Designing a minibinder for phage T3 DNA maturase A

How does a binder cover a greasy patch while accommodating the charges around it? This site on DNA maturase A, from Enterobacteria phage T3, is mostly helical, with leucine, methionine and phenylalanine lying beside aspartate, arginine and lysine. Burying the first group is generally favorable, whereas the second needs water or a polar partner.

Target sequence: MEVDKSLIAFLEMLDTAMAQRMLADLANDEKRTPQLYNAINKLLDRHKFQIGKLQPDVHILGGLAGALEEYKEKVGDNGLTDDDIYTLQ

Starting binder, 88 residues long: MISEKELVREFRRHGKIALEASENGDPNADSFGKAMVDFLDEIRDDLHIFGSKEVYEAMEEALILGKKFLKDPKLDAVLKEVRRLLAQ

Folding the sequences together gives this model.
Amino acid sequence: MEVDKSLIAFLEMLDTAMAQRMLADLANDEKRTPQLYNAINKLLDRHKFQIGKLQPDVHILGGLAGALEEYKEKVGDNGLTDDDIYTLQ
Amino acid sequence: MISEKELVREFRRHGKIALEASENGDPNADSFGKAMVDFLDEIRDDLHIFGSKEVYEAMEEALILGKKFLKDPKLDAVLKEVRRLLAQ
Repeated sequence: MEVDKSLIAFLEMLDTAMAQRMLADLANDEKRTPQLYNAINKLLDRHKFQIGKLQPDVHILGGLAGALEEYKEKVGDNGLTDDDIYTLQ
Repeated sequence: MISEKELVREFRRHGKIALEASENGDPNADSFGKAMVDFLDEIRDDLHIFGSKEVYEAMEEALILGKKFLKDPKLDAVLKEVRRLLAQ
């Protein structure tokens, strides 16, 4: 049982470390890519289903959620309006 | 920010804990190692975000230790990705 608690704390630390780096990458123009936002979305989805077990710092998660919301507003359904999309219809 | 040094230390510590538990016949050794492998496999496509060869070396070391007592295709898949990141 104590081994399980140590492992849970370690996995929470890994997820926190990943979330921290995602937040830093959002400030870097070269790393602010659609792939980054997809990774953020996957991390936030894990925490919606695991509230109470693996929880990175609430302030870090709030920052990622805010950035993802802004990204979705800018590139949502209207993010692809060029010829390539219309040729598929 | 959780440092690369902290991550390296914790990977090595937990890899060692899992192997020692297996060598001592602890019935929880397999579930301990599998839980770590399952988590790393879940985030396998995002491991590049850590951006540190030292962290990837510690991950590889821990996975090699786990391979000594776990038969899990997920472990092999994660190890393959970690080695790809190390080769860059």

All structures and binding outcomes here are computed, not measured. Each variant is built on the current lead, the best design so far, and compared with it.

1. Q: What does F39H do in the binder's second helix? A: It is predicted to strengthen binding greatly, and becomes the current lead. Phenylalanine lies against target L11, L14 and D15; histidine keeps L11, leaves L14 and hydrogen-bonds to D15. A compact polar ring plausibly suits this spot, where hydrophobic surface meets a carboxylate.

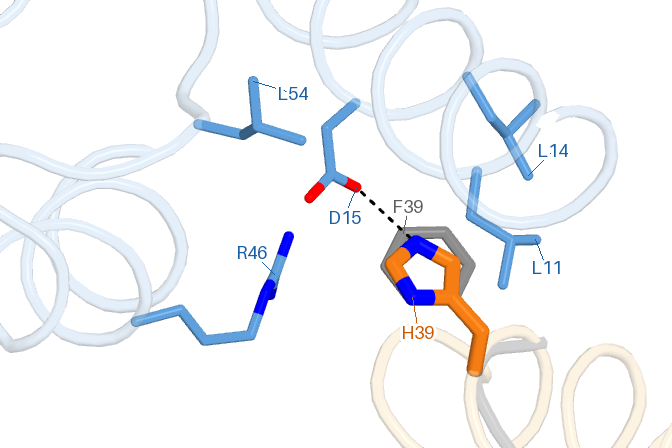
F39H near target L11, L14, D15 and R46, with the old side chain gray, the new one orange and target residues blue. These views use one predicted model apiece and draw its polar contacts as dashes; a bond that most other predictions lack is treated as absent in the text.

2. Q: What about G66I, in the third helix? A: Binding is predicted to strengthen slightly, so the change is kept. Neither residue makes lasting contact with the target, although binder F32 and M36 now meet target L7. Replacing a flexible glycine may steady the helix and help indirectly.

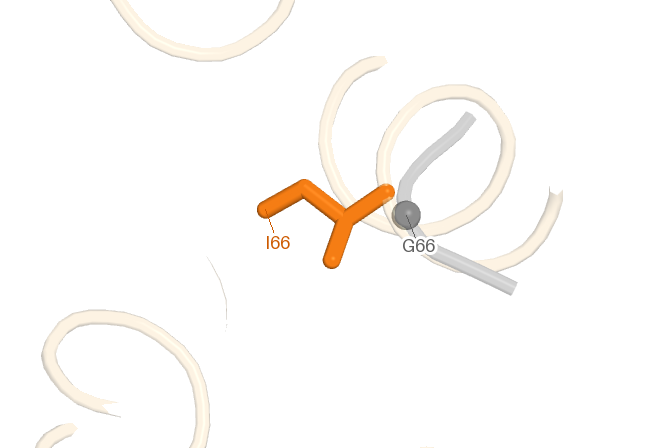
G66I, with no target residue close enough to draw.

3. Q: Does E6M, in the first helix, matter? A: Predicted binding is about the same, and the current lead stays. Both side chains rest on target M13, which suggests that glutamate's carbon stem already supplies what this contact needs.

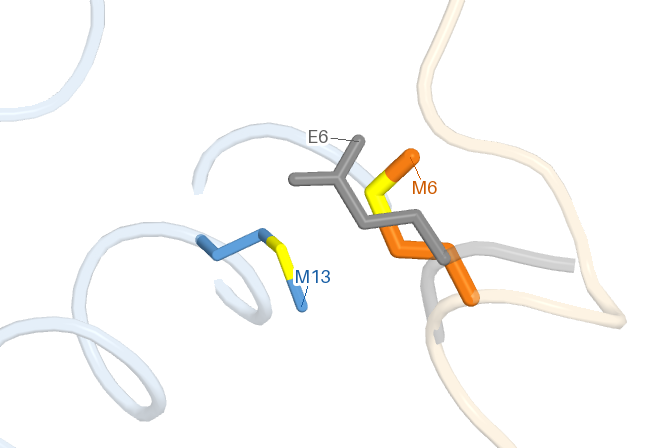
E6M beside target M13.

4. Q: How does F50L fare in the second helix? A: It leaves predicted binding essentially unchanged and is set aside. Leucine retains phenylalanine's contacts with target L14 and M18 but loses A17, while neighboring contacts reshuffle. This patch apparently does not require an aromatic ring.

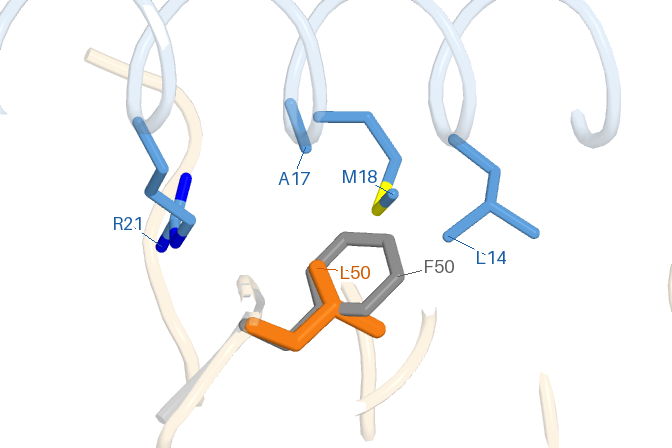
F50L with target L14, A17, M18 and R21.

5. Q: What happens with I2W, in the binder's opening loop? A: This variant is predicted to weaken binding greatly and is dropped. Like isoleucine, tryptophan touches target M13, T16 and A17, with backbone hydrogen bonds to Q20 and R21. Those contacts do not explain the loss, though the bulky ring may fit awkwardly, and binder E6 does lose target M13.

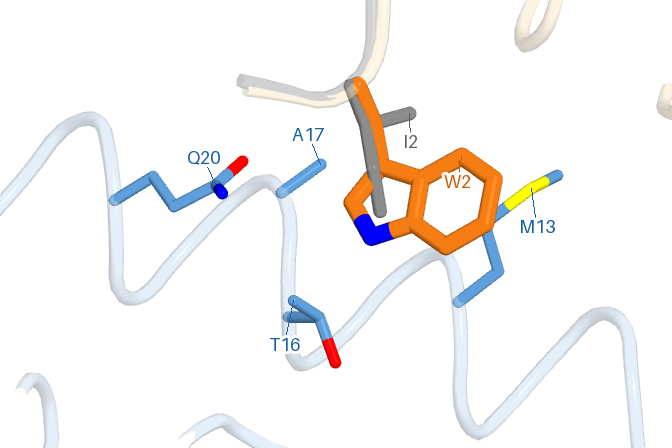
I2W with target M13, T16, A17 and Q20.

6. Q: And N28I, in the second helix? A: It is predicted to weaken binding, so asparagine stays. Asparagine has no consistent target partner at this stage, and isoleucine only grazes target D4, while binder H14 loses its packing against target S6. A greasy side chain near an acid may offer little in return.

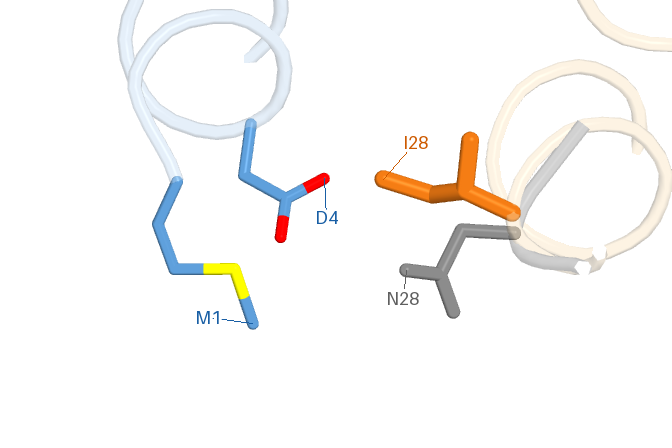
N28I near target M1 and D4.

7. Q: What comes of E42W, further along that helix? A: Predicted binding holds level, and the change is not adopted. Tryptophan leans on target R46 as glutamate does, and binder H39 also reaches that arginine. The larger surface brings no evident benefit.

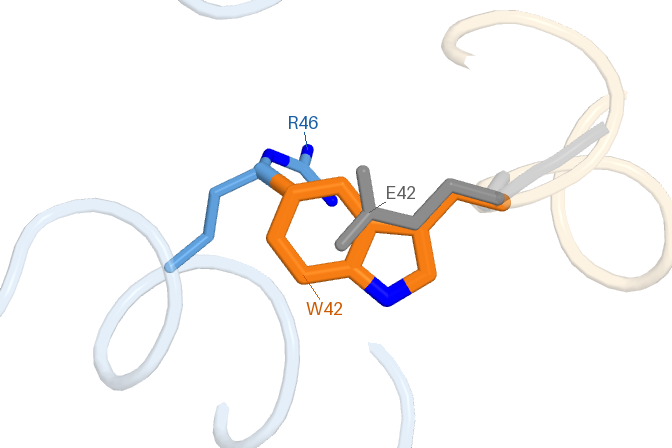
E42W beside target R46.

8. Q: What do M1S, E4N and F50L do together? A: The trio is predicted to strengthen binding slightly and is carried forward. S1 only skims target Q20, where methionine packed. N4 hydrogen-bonds to target R21, which glutamate hardly reached. L50 keeps target L14 and M18, loses A17 and adds a backbone hydrogen bond to R21. F50L alone is neutral, hinting that the other changes contribute, but none can be singled out.

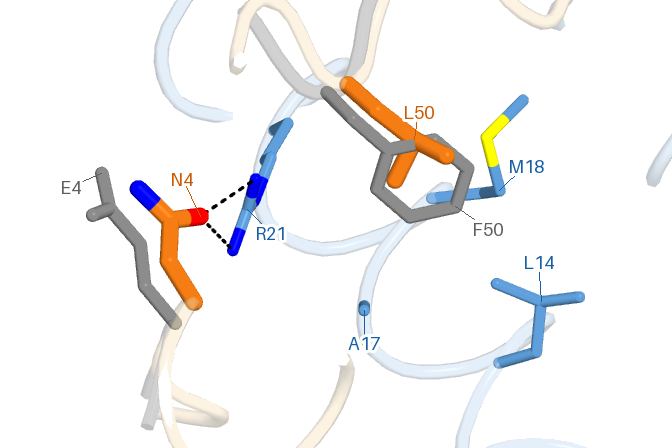
F50L and E4N with target L14, A17, M18 and R21.

9. Q: Does D45Q, in the second helix, shift the balance? A: No real difference in binding is predicted, and aspartate remains. A glancing contact with target K42 gives way to packing and a hydrogen bond with target Q89, while binder E42 loses target R46. A new hydrogen bond may merely replace one made with water.

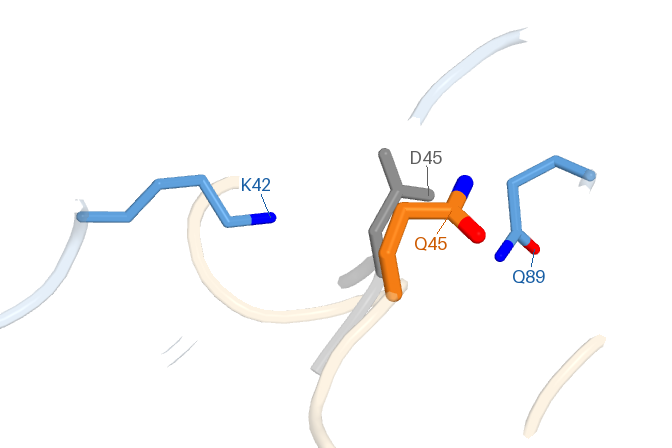
D45Q with target K42 and Q89.

10. Q: How does H39Y compare? A: It is predicted to weaken binding, though with some doubt, and histidine stays. Tyrosine preserves the contact with target L11 and the hydrogen bond to D15, and also presses against L14 and D15, as phenylalanine did. The hydrogen bond alone therefore seems insufficient; histidine's smaller size may matter too.

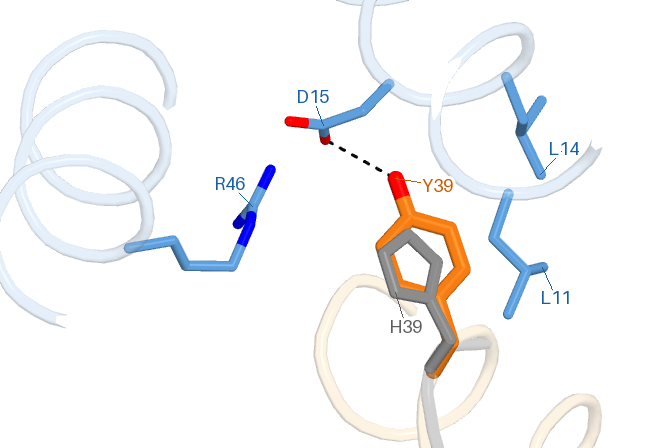
H39Y with target L11, L14, D15 and R46.

11. Q: What follows from combining S1N, D46N and L50F? A: Binding is predicted to weaken, and the current lead stands. N1 settles against target Q20, and F50 regains target A17. N46 keeps target A39 and adds M18, but forfeits the salt bridge to K42. That lost charge pair is a reasonable suspect, although no variant isolates it.

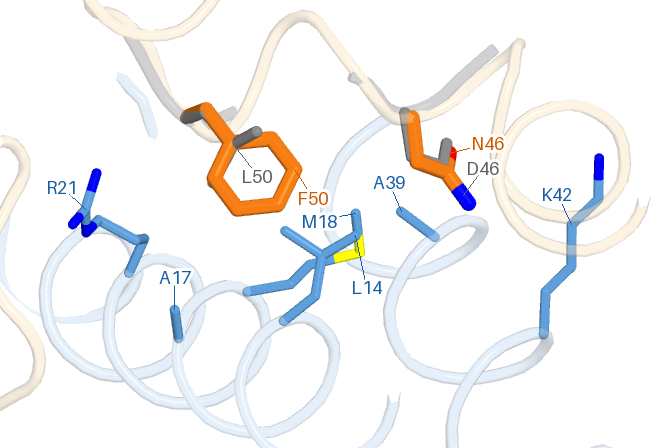
L50F and D46N with target L14, A17, M18, R21, A39 and K42.

12. Q: What about I2S, E6M and H14V at once? A: This set is predicted to weaken binding greatly and is discarded. S2 loses all of isoleucine's packing and backbone hydrogen bonds to the target. In the first helix, V14 retains target F10 but gives up L7 and the hydrogen bonds to S6. M6 still meets target M13 and is neutral alone, so the damage likely comes from binder position 2, 14 or both.

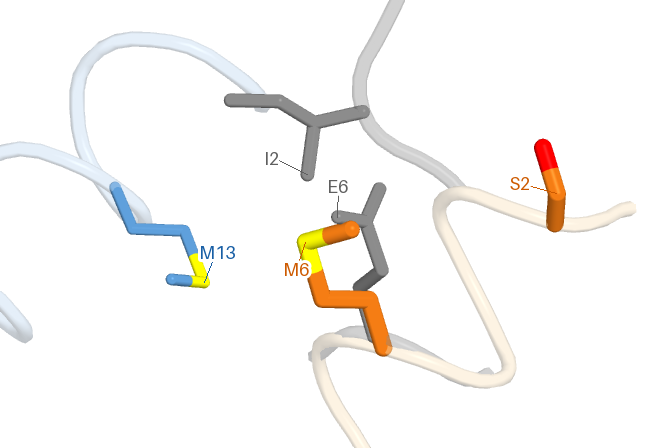
I2S and E6M near target M13, with the old binder laid onto the new pose.

13. Q: What is the effect of L50D? A: It is predicted to weaken binding sharply, so leucine stays. Aspartate maintains the backbone hydrogen bond to target R21 but loses the packing against L14 and M18. A short, charged side chain probably leaves this hydrophobic patch poorly covered and is costly to pull from water.

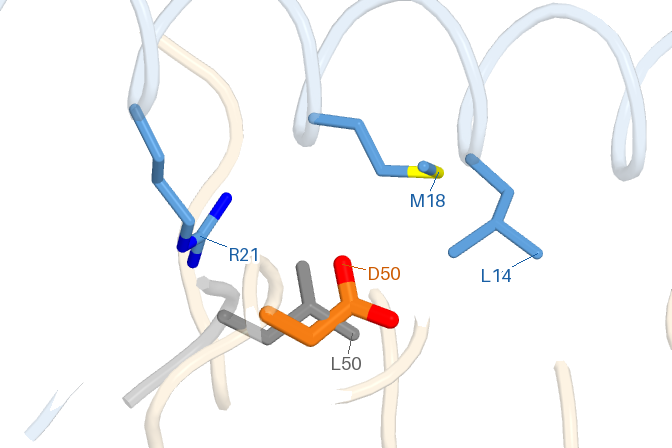
L50D with target L14, M18 and R21.

14. Q: How do S1N, S31E and I43M fare as a group? A: Predicted binding scarcely moves, and none is kept. N1 makes fuller contact with target Q20, while E31 loses serine's contact with target M1 and its hydrogen bond to the backbone of target E2. M43 touches target L14, as isoleucine does. The effects could be small or could cancel.

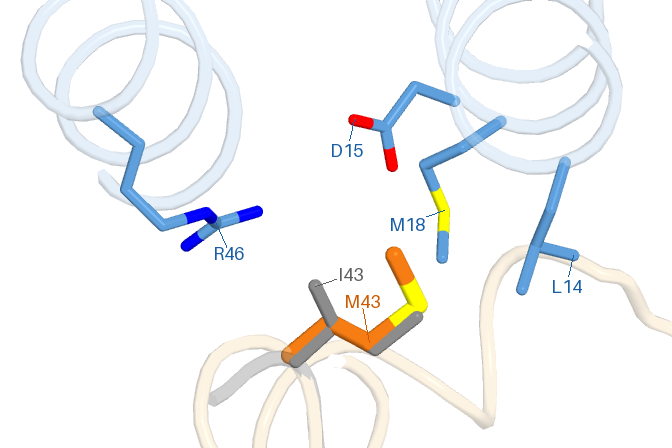
I43M with target L14, D15, M18 and R46.

15. Q: What does R13Y do in the first helix? A: The variant matches the current lead in predicted binding and is passed over. Arginine hydrogen-bonds to target S6, whereas tyrosine merely brushes it. That bond seems dispensable, perhaps because binder H14 also engages this serine.

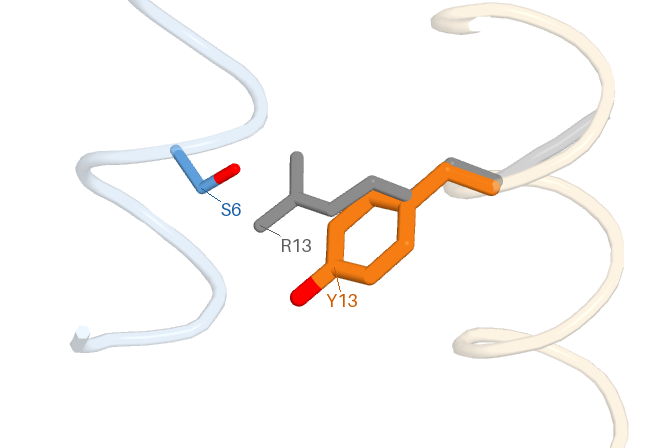
R13Y beside target S6.

16. Q: And M36L, in the second helix? A: It is predicted to strengthen binding slightly and joins the current lead. Both residues sit against target L7; elsewhere, the binder's own L7 picks up target M13. Leucine is less flexible than methionine and may cost less to hold in place, though the contacts do not settle the reason.

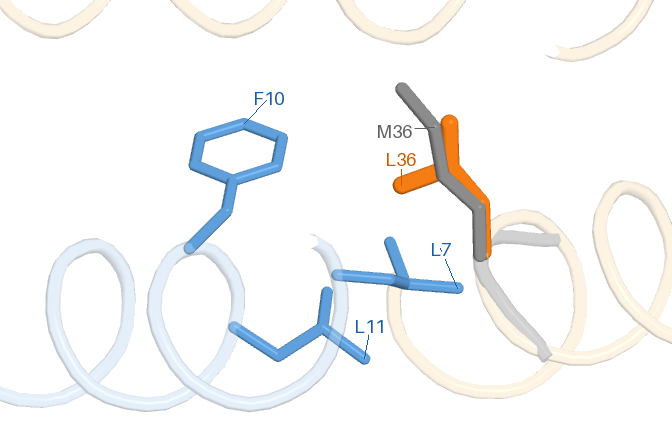
M36L with target L7, F10 and L11.

17. Q: Does I43T, in the same helix, make a difference? A: Binding is predicted to stay much the same, and isoleucine is retained. Threonine gives up packing against target L14 and only lightly touches D15 and R46. Binder F11 and L50 also cover target L14, which may explain the tolerance.

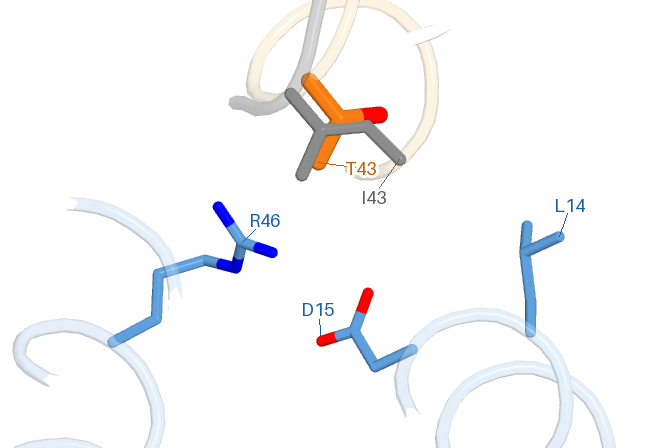
I43T with target L14, D15 and R46.

18. Q: What happens with L7V, in the binder's first helix? A: Predicted binding is effectively unaltered, and the change is left out. Leucine spans target M13, L14 and A17, while the shorter valine reaches only M13. New contacts from binder S31 and A35 to target M1 and V3, respectively, may offset the loss.

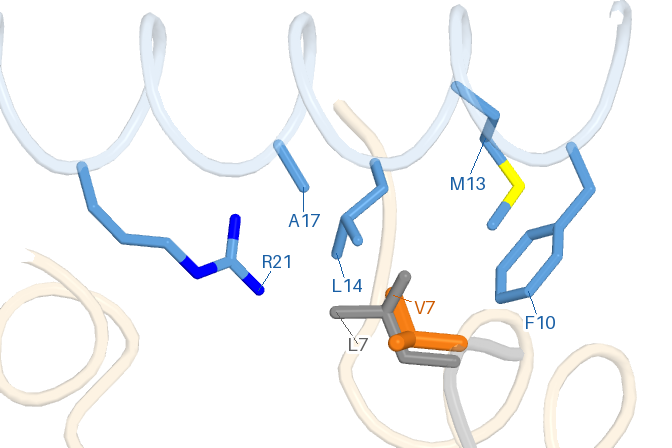
L7V with target F10, M13, L14, A17 and R21.

The best design overall is variant 16, carrying M1S, E4N, M36L, F39H, F50L and G66I. It is predicted to bind far more strongly than the start, and its interface is modelled with confidence.

Final sequence: SISNKELVREFRRHGKIALEASENGDPNADSFGKALVDHLDEIRDDLHILGSKEVYEAMEEALILIKKFLKDPKLDAVLKEVRRLLAQ

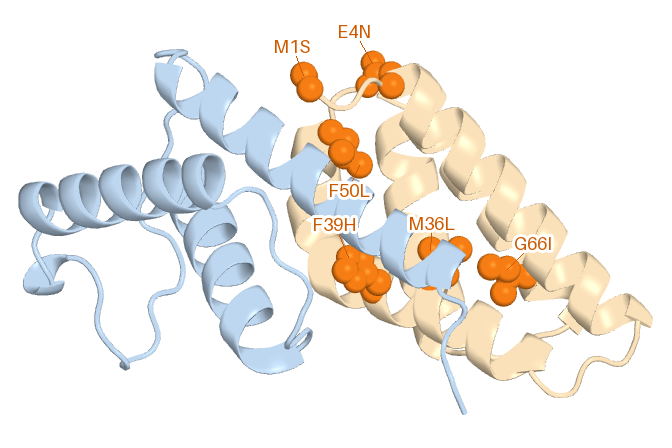
The final complex, with the target pale blue, the binder pale orange and side chains that differ from the start as orange spheres.

So what does this target want? The predictions favor hydrophobic cover along target L7, F10, M13, L14, A17 and M18, supplied by binder I2, L7, F11, F32, L36 and L50. Binder position 2 does best with isoleucine among the residues tried, position 50 takes leucine or phenylalanine, and position 36 slightly prefers leucine to methionine.

Around that strip, they favor well-fitted polar partners, most clearly a compact histidine at binder position 39 facing target D15. Binder H14, N4 and D46, paired with target S6, R21 and K42 respectively, also look worth keeping, although they are only varied alongside other changes. Binder positions 6, 7, 13, 42, 43 and 45 tolerate the replacements tried.

The predictions argue against tryptophan at binder position 2, aspartate at 50, isoleucine at 28, and phenylalanine or probably tyrosine at 39. They favor side chains matched in size and polarity to the surface opposite, rather than simply more contact.